Biochemist: The target is a DUF4926 domain-containing protein: MQTKFKRGQKVKLLVNPDPEYIEYHEEVSDNPSEIKEIKKGSIGEINIILPNGQYHVEFHDKDGNAIAYVPMAEESLEAAE

The starting antibody Fv, numbered sequentially along each chain, is: VH: EVQLVQSGPELKKPGASVKVSCKASGYTSTGGFINWVRQAPGQGLEWMGWIYPLLGLPTYADDFKGRFVFSLDTSVSTAYLQISSLKAEDTAVYYCERTLYDENWGQGTLVTVSS VL: DIQVTQSPSSLSASVGDRVTITCITSTDVGKFLNWYQQKPGKVPKLLISGRNTLQPGVPSRFSGSGSGTDFTLTISSLQPEDVATYYCLQLNDSPFTFGQGTKVEIK

This is the structural model for those sequences.
């Protein structure tokens, strides 16, 4: 299977993710007013390349802590600079 | 607080099948991946593969494609490892392990295959 | 598959000694290398993730370093409770691969 993105690569969301498939890190819920919204334009990092060709995308807060994960189709992502 | 509890030891004959369970408890989050790791007696750790519970997608290491099947029952927060056509060399402790939040290992399940 | 060569396969040292264990990977794995401890008769325990991130509850005498293909686990002052087998795991490319382990004993 040929893939466009690699583990660790920064990507930008081209669409809003399906809220049902957003997995928030448990510690994020302790400060809900500080939760960074995951939406179109959000920058994430490829965590895992899934066997169905989708990507497990990891999002971080301003301090670099992982806050959420979302499976995203390749066409819903673009490389980020 | 999250615990992975595996099913008990199994004694099997060559050619039989076994199904090892790995039940998550302690909270309802489904995050992360469930890894399966094998350790034969006196040997090192061997990564068998994992399953992504959110989408039910397994990935197998090459040596574990075929007779080894990962599956889920999300209604009871349980992952399964099924081994068919058991061979003596399948004798090992099988661990499940969950990642992404705190690292959690099951206690291991000894499968013994002996004629 | 990425080959992971761990050395030494075993070592014996005195309490208070500095101990180093190395893992060499066949290709660049970036930061995607973990270190595990398995005490006799126990389940494995993650010590260090992402080459150098010490896990909660792990004593500060443990540290990880390295980059790319060369990685080191260091125990700055060996203690009796550190008797265990130590494993590295590369998790950059599937299939993920463990080193063969390093058995650490007290003289």
């Amino acid at each position: 299977m040929q893939t466009k993105f690699k583990r660790g690569q920064k990507v930008k969301l081209l669409v809003n993710p399906d809220p049902e498939y957003i997995e928030y890190h448990e510690e994020v819920s302790d400060n809900p007013s500080e939760i960074k919204e995951i939406k179109k334009g959000s920058i994430g990092e490829i965590n895992i390349i899934l066997p169905n060709g989708q990507y497990h995308v990891e999002f971080h807060d301003k301090d670099g802590n992982a806050i959420a994960y979302v499976p995203m189709a390749e066409e819903s992502l673009e490389a980020a600079e | 607080e999250v615990q992975l509890v595996q099913s008990g030891p199994e004694l099997k004959k060559p050619g039989a099948s076994v199904k090892v369970s790995c039940k998550a408890s302690g909270y309802t989050s489904t995050g992360g991946f469930i890894n399966w790791v094998r350790q034969a007696p006196g040997q090192g750790l061997e990564w068998m593969g994992w399953i992504y519970p959110l989408l039910g997608l397994p990935t197998y290491a090459d040596d574990f494609k075929g007779r080894f099947v990962f599956s889920l029952d999300t209604s009871v927060s349980t992952a399964y490892l099924q081994i068919s056509s058991l061979k003596a060399e399948d004798t090992a402790v099988y661990y499940c392990e969950r990642t992404l939040y705190d690292e959690n290992w099951g206690q291991g399940t000894l499968v013994t295959v002996s004629s | 598959d990425i080959q992971v060569t761990q050395s030494p396969s075993s070592l014996s040292a005195s309490v208070g000694d500095r101990v180093t264990i190395t893992c060499i990977t066949s290709t660049d794995v970036g930061k995607f290398l973990n270190w595990y401890q398995q005490k006799p008769g126990k389940v494995p325990k993650l010590l260090i993730s992402g080459r150098n991130t010490l896990q909660p509850g792990v004593p500060s005498r443990f540290s990880g370093s390295g980059s790319g293909t060369d990685f080191t686990l260091t125990i700055s002052s060996l203690q009796p409770e550190d008797v265990a087998t130590y494993y590295c795991l590369q998790l950059n490319d599937s299939p993920f691969t463990f080193g063969q382990g390093t058995k650490v004993e007290i003289k």

Structural biologist: All structures here are predicted, and every verdict on binding comes from scoring their interfaces rather than from measurement.

Biochemist: The first variant combines heavy L54->F, light L91->E and light N92->H. What do the original residues touch?

Structural biologist: Heavy L54 rests against target Y21, E23 and P71. Light L91 hydrogen-bonds to target R7 through its backbone, and light N92 grazes R7. In silico, the variant ties with the starting design, which remains the incumbent. Light E91 adds a salt bridge to R7, while heavy F54 trades P71 for I22, so gains and losses may cancel.

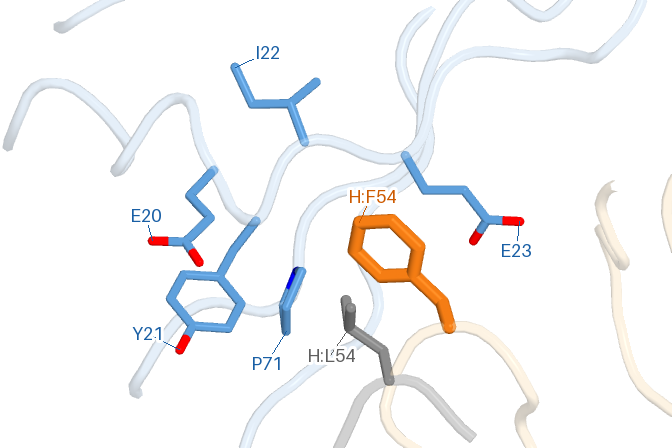
Heavy L54->F near target Y21, I22, E23 and P71, with the old side chain gray, the new one orange and target residues blue. Throughout, dashed lines are the polar contacts of just the one model drawn; the discussion ignores those that don't recur across predictions.

Biochemist: What about heavy G32->A, Y52->K and Y101->L?

Structural biologist: G32 skims target E23, Y52 hydrogen-bonds to E23 and lies against L50 and H56, and Y101 meets E26. This variant underperforms badly in silico. It has no reliable placement on the target, so losing the aromatic rings is only a possible cause.

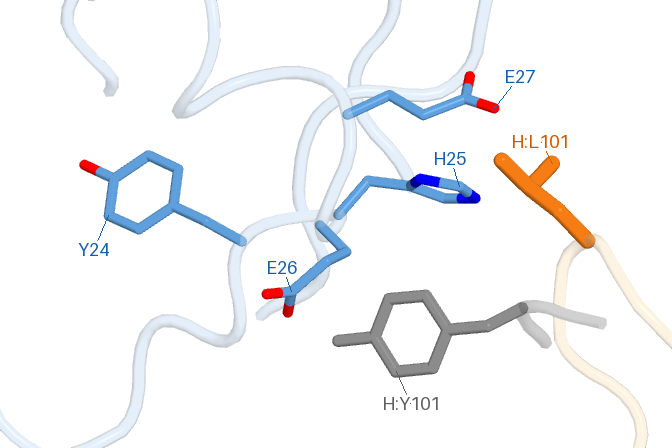
Heavy Y101->L, laid onto the earlier design's pose, beside target Y24, H25, E26 and E27.

Biochemist: And light K31->R with light L91->D?

Structural biologist: K31, in CDR-L1, hardly reaches target E45, and L91, in CDR-L3, has its backbone bond to R7. The pair outperforms the incumbent in silico and replaces it. R31 forms a salt bridge with E45, and D91 forms one with R7 while keeping the backbone bond. Complementary charge probably helps, though neither mutation is tested alone.

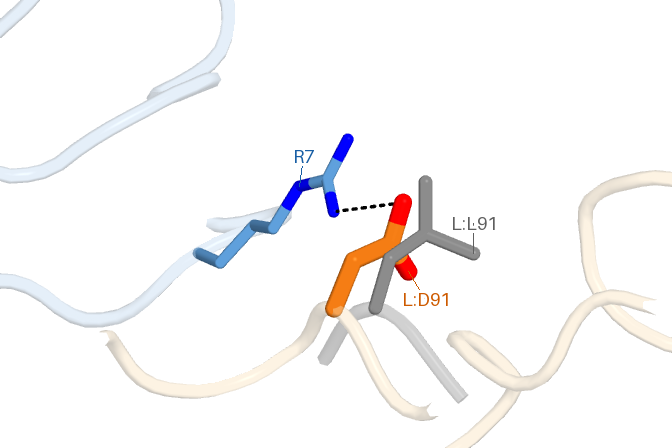
Light L91->D beside target R7.

Biochemist: Next come heavy Y27->E, heavy L55->V and light R31->I.

Structural biologist: Heavy Y27 touches target E26, heavy L55 leans on Y21 and P71, and light R31 pairs with E45. The result underperforms by a wide margin in silico, and its binding position is uncertain. An acid near E26, a shorter hydrophobic side chain and a lost charge could each contribute.

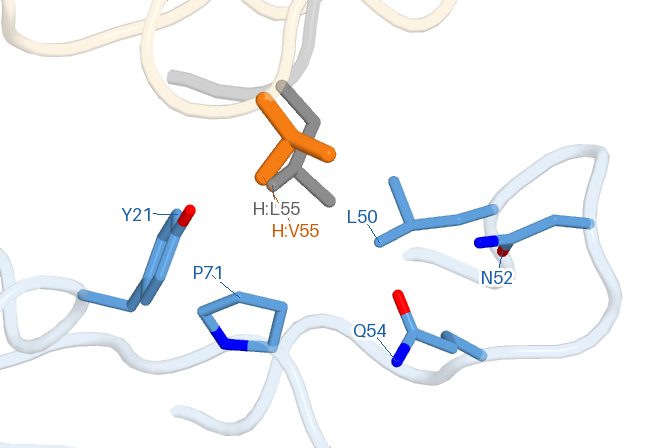
Heavy L55->V among target Y21, L50, N52, Q54 and P71.

Biochemist: How do heavy G31->R, F33->W and Y101->K fare?

Structural biologist: G31 brushes target E23, F33 covers I48, L50 and H56, and Y101 now lies against H25 and Y69. In silico, they underperform severely. R31 still only brushes E23, and W33 exchanges L50 for N47. K101 gains a salt bridge to E27 but loses Y69. The new charge pair apparently cannot repay the disturbed packing.

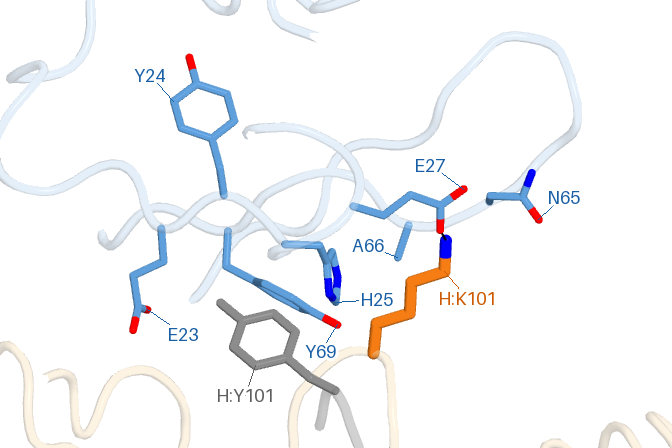
Heavy Y101->K near target E23, H25, E27 and Y69.

Biochemist: Take heavy P58->T and Y101->F.

Structural biologist: P58 is at the fringe of target P51, and Y101, in CDR-H3, contacts H25 and Y69. This combination outperforms in silico and becomes the incumbent. T58 stays peripheral, whereas F101 spreads across E23, Y24, H25, A68 and Y69. Heavy G32 gains a backbone bond to E23, and heavy W50 shifts from I48 to P51. Dropping the hydroxyl may let the ring settle more closely, although T58 could contribute.

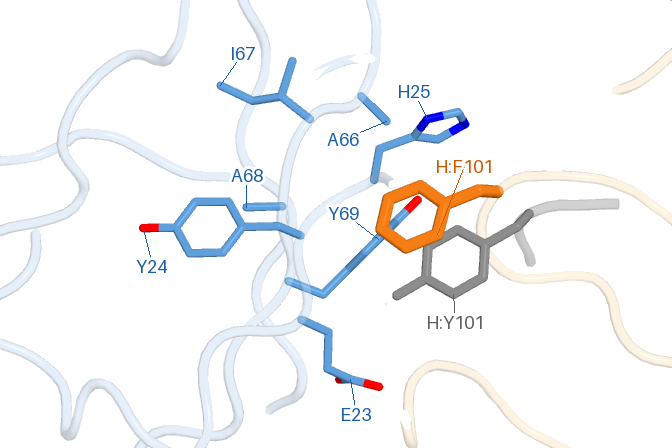
Heavy Y101->F with target E23, Y24, H25, A68 and Y69.

Biochemist: What happens with heavy T28->I and G31->N?

Structural biologist: T28 hydrogen-bonds to target E26 through both backbone and side chain, and G31 is just within reach of E23. The variant matches the incumbent in silico and is not kept. N31 nestles against E23 and bonds to the backbone of Y24, but I28 lets go of E26. One polar attachment seems to replace another.

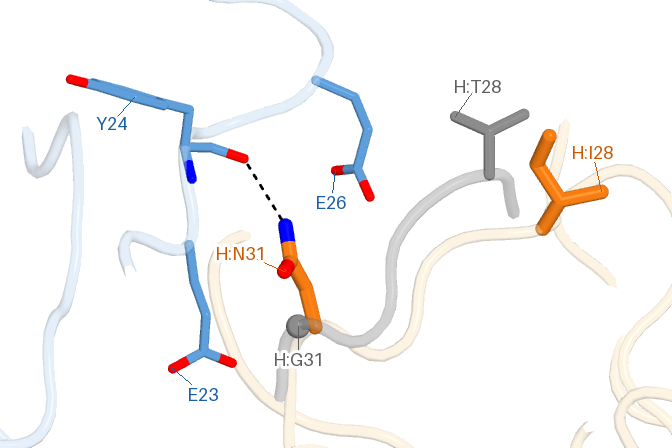
Heavy G31->N and T28->I near target E23, Y24 and E26.

Biochemist: Suppose heavy L54->F comes with light F32->W.

Structural biologist: Heavy L54 contacts target Y21, E23 and P71, and light F32 sits against R7 and G8. That pairing underperforms in silico. W32 keeps those neighbors and adds a bond to the R7 backbone, while F54 again loses P71. Since F54 also appears in a tie, that loss alone is an incomplete explanation, and the bulkier tryptophan may carry a cost.

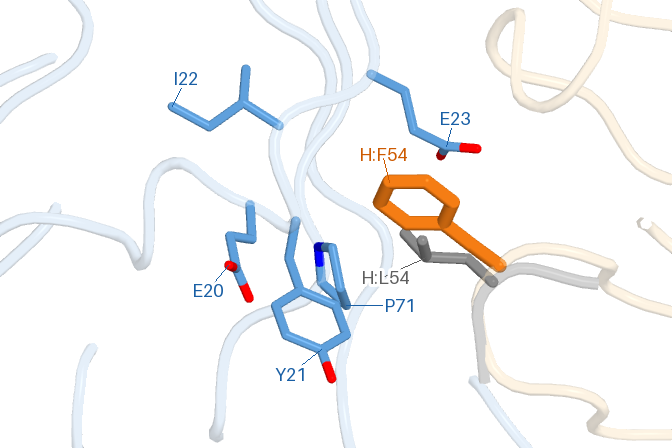
Heavy L54->F beside target Y21, E23 and P71.

Biochemist: And heavy F33->L with light F32->N?

Structural biologist: Heavy F33 spans target I48, L50 and H56, and light F32 covers R7 and G8. In silico, the variant greatly underperforms. L33 retains only I48, and N32 gives up the packing for a bond to the R7 backbone. Both sites probably benefit from a broad, flat ring.

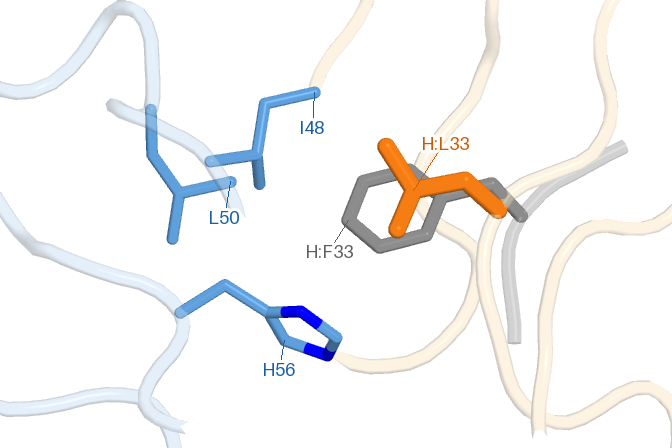
Heavy F33->L facing target I48, L50 and H56.

Biochemist: Now heavy G31->N, heavy L100->G and light D93->E.

Structural biologist: Heavy G31 skims target E23, heavy L100 touches E23 and Y69, and light D93 has no persistent partner. Together the mutations outperform in silico, giving a new incumbent. N31 again meets E23 and bonds to the Y24 backbone, this time with heavy T28 retained. G100 only grazes Y69, and E93 makes no lasting contact. The asparagine may help, or glycine may give CDR-H3 room, but their effects cannot be separated.

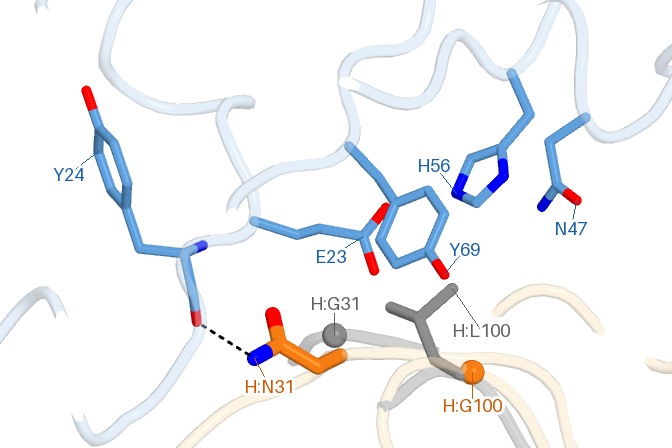
Heavy L100->G and G31->N near target E23, Y24, H56 and Y69.

Biochemist: What of heavy F33->A and light R31->S?

Structural biologist: Heavy F33 lies over target I48, L50 and H56, and light R31 holds E45. The variant underperforms drastically in silico. Neither small replacement keeps a stable contact. Heavy W50 also loses P51 and heavy F101 loses E23, suggesting that the surrounding interface loosens.

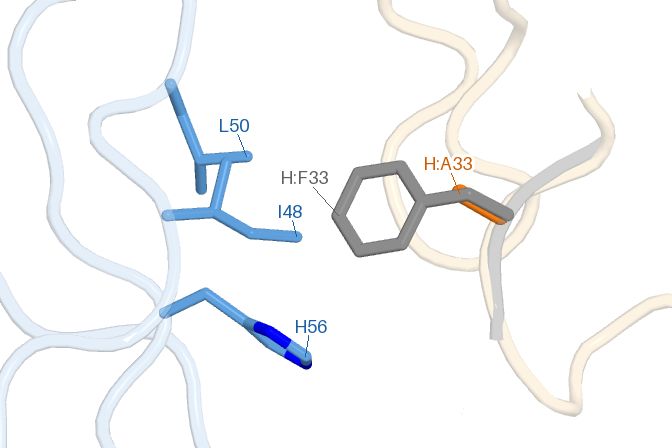
Heavy F33->A opposite target I48, L50 and H56.

Biochemist: Consider heavy Y52->H and L57->S, in CDR-H2.

Structural biologist: Y52 hydrogen-bonds to target E23 and presses against it, L50 and H56. L57 contacts L50, P51 and N52. In silico, this one underperforms heavily, with no dependable docking arrangement. Smaller, more polar residues may leave the hydrophobic surface around L50 poorly covered.

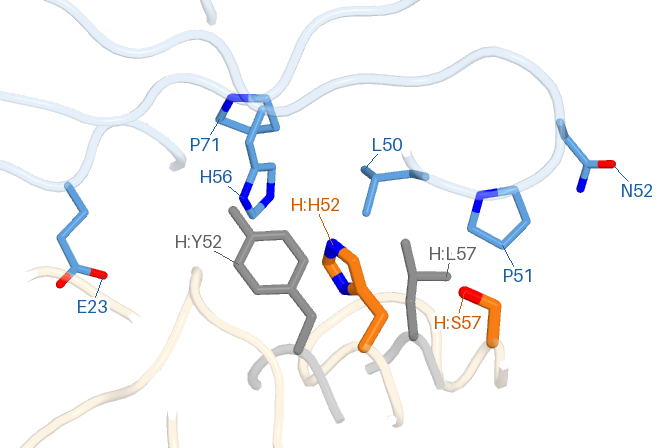
Heavy Y52->H and L57->S near target E23, L50, P51, N52 and H56.

Biochemist: How about heavy N31->L with light R31->K?

Structural biologist: Heavy N31 engages target E23 and the Y24 backbone, and light R31 has its salt bridge to E45. The variant comes out level in silico, so the incumbent stands. Both replacements lose those contacts, and heavy G32 loses its bond to E23. However, heavy T30 picks up E23 and heavy G100 makes a backbone bond to Y69. These may compensate, and neither N31 nor R31 looks indispensable.

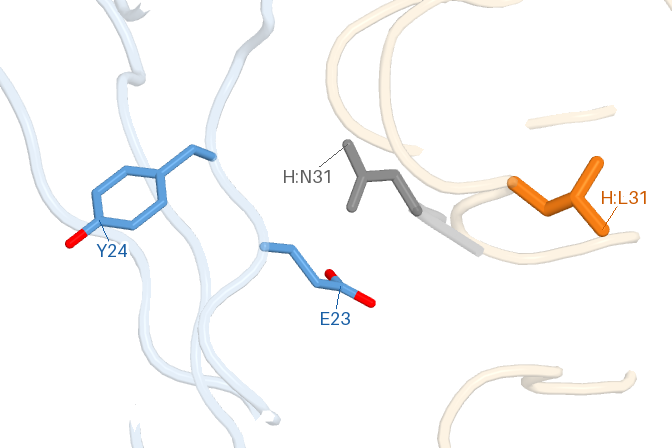
Heavy N31->L beside target E23 and Y24.

Biochemist: And heavy L54->N with light N92->Y?

Structural biologist: Heavy L54 rests on target Y21, E23 and P71, while light N92 scarcely meets R7. In silico, they hold even with the incumbent and are not carried forward. N54 loses P71 but hydrogen-bonds to E23 and the Y21 backbone. Y92 lies against R7, and light F96 reaches I48. Heavy position 54 seems able to use either polar or hydrophobic contacts.

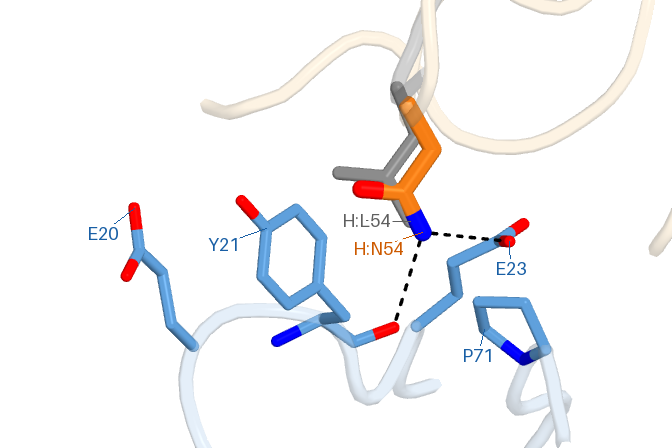
Heavy L54->N near target Y21, E23 and P71.

Biochemist: What follows from heavy T30->K, heavy F101->I and light D91->Y?

Structural biologist: Heavy T30 brushes target E23. Heavy F101 by now contacts E23 through H25 and A66 through Y69, and light D91 has its salt bridge and backbone bond to R7. The trio underperforms sharply in silico. K30 gains bonds to the backbones of E20 and I22, but I101 keeps only H25 and Y69, and Y91 cannot form the salt bridge. Heavy G32 and Y52 also lose their bonds to E23. The new bonds probably cannot offset so much.

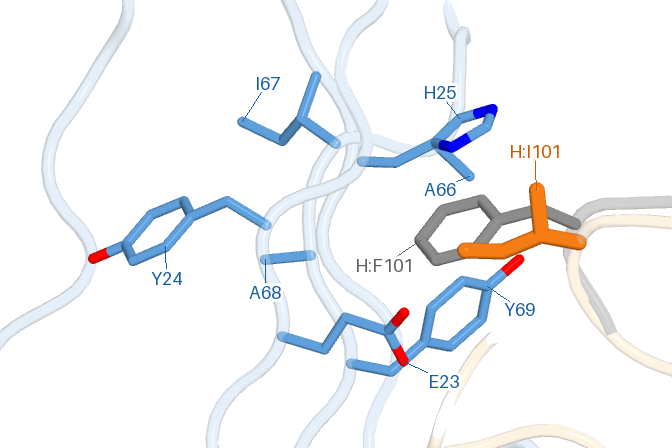
Heavy F101->I among target E23, Y24, H25 and A66 through Y69.

Biochemist: And heavy F33->T, heavy F101->W and light D91->I?

Structural biologist: Heavy F33 covers target I48, L50 and H56, heavy F101 bridges E23 through H25 and A66 through Y69, and light D91 pairs with R7. In silico, the variant underperforms by a long way. T33 only skims I48, I91 lacks the salt bridge, and heavy G32 and Y52 again release E23. W101 keeps every partner except E23, so the other mutations may account for much of the drop.

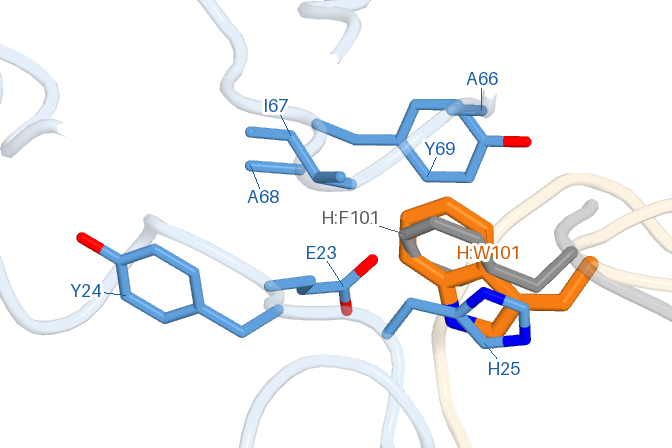
Heavy F101->W with target E23, Y24, H25 and A66 through Y69.

Biochemist: Which design is best overall?

Structural biologist: The one carrying heavy G31->N, P58->T, L100->G and Y101->F with light K31->R, L91->D and D93->E. It far outperforms the start in silico, and its interface is predicted with confidence: VH: EVQLVQSGPELKKPGASVKVSCKASGYTSTNGFINWVRQAPGQGLEWMGWIYPLLGLTTYADDFKGRFVFSLDTSVSTAYLQISSLKAEDTAVYYCERTGFDENWGQGTLVTVSS VL: DIQVTQSPSSLSASVGDRVTITCITSTDVGRFLNWYQQKPGKVPKLLISGRNTLQPGVPSRFSGSGSGTDFTLTISSLQPEDVATYYCLQDNESPFTFGQGTKVEIK

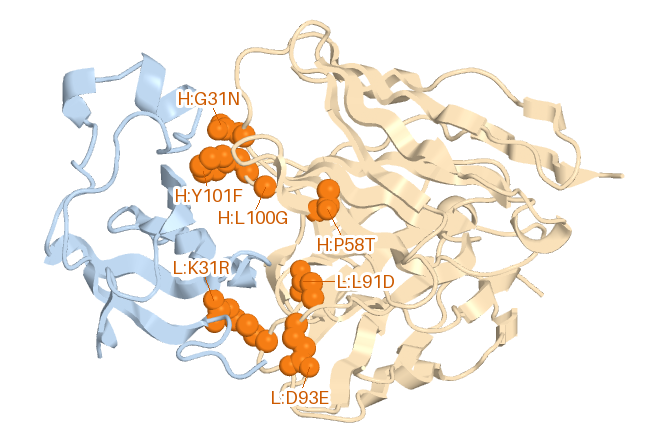
The whole final complex, with the target pale blue, the binder pale orange and side chains that differ from the start as orange spheres.

Biochemist: So what does this target want from a binder?

Structural biologist: The predictions favor an aromatic core. Heavy F33 covers target I48, L50 and H56, heavy Y52 shares that patch and hydrogen-bonds to E23, and heavy F101 fits between Y24, H25 and A66 through Y69. Heavy L55 and L57 add hydrophobic cover around Y21, P71 and L50. On the light chain, they favor F32 against R7 and G8, with aspartate at 91 to pair with R7.

Light R31 opposite E45 and heavy N31 beside Y24 are useful-looking but replaceable, and heavy 54 tolerates some variety. The predictions argue against shrinking the core rings, enlarging heavy F33, or giving up broad packing for an isolated hydrogen bond or salt bridge. Because the mutations come in groups, these preferences are inferences from the overall pattern.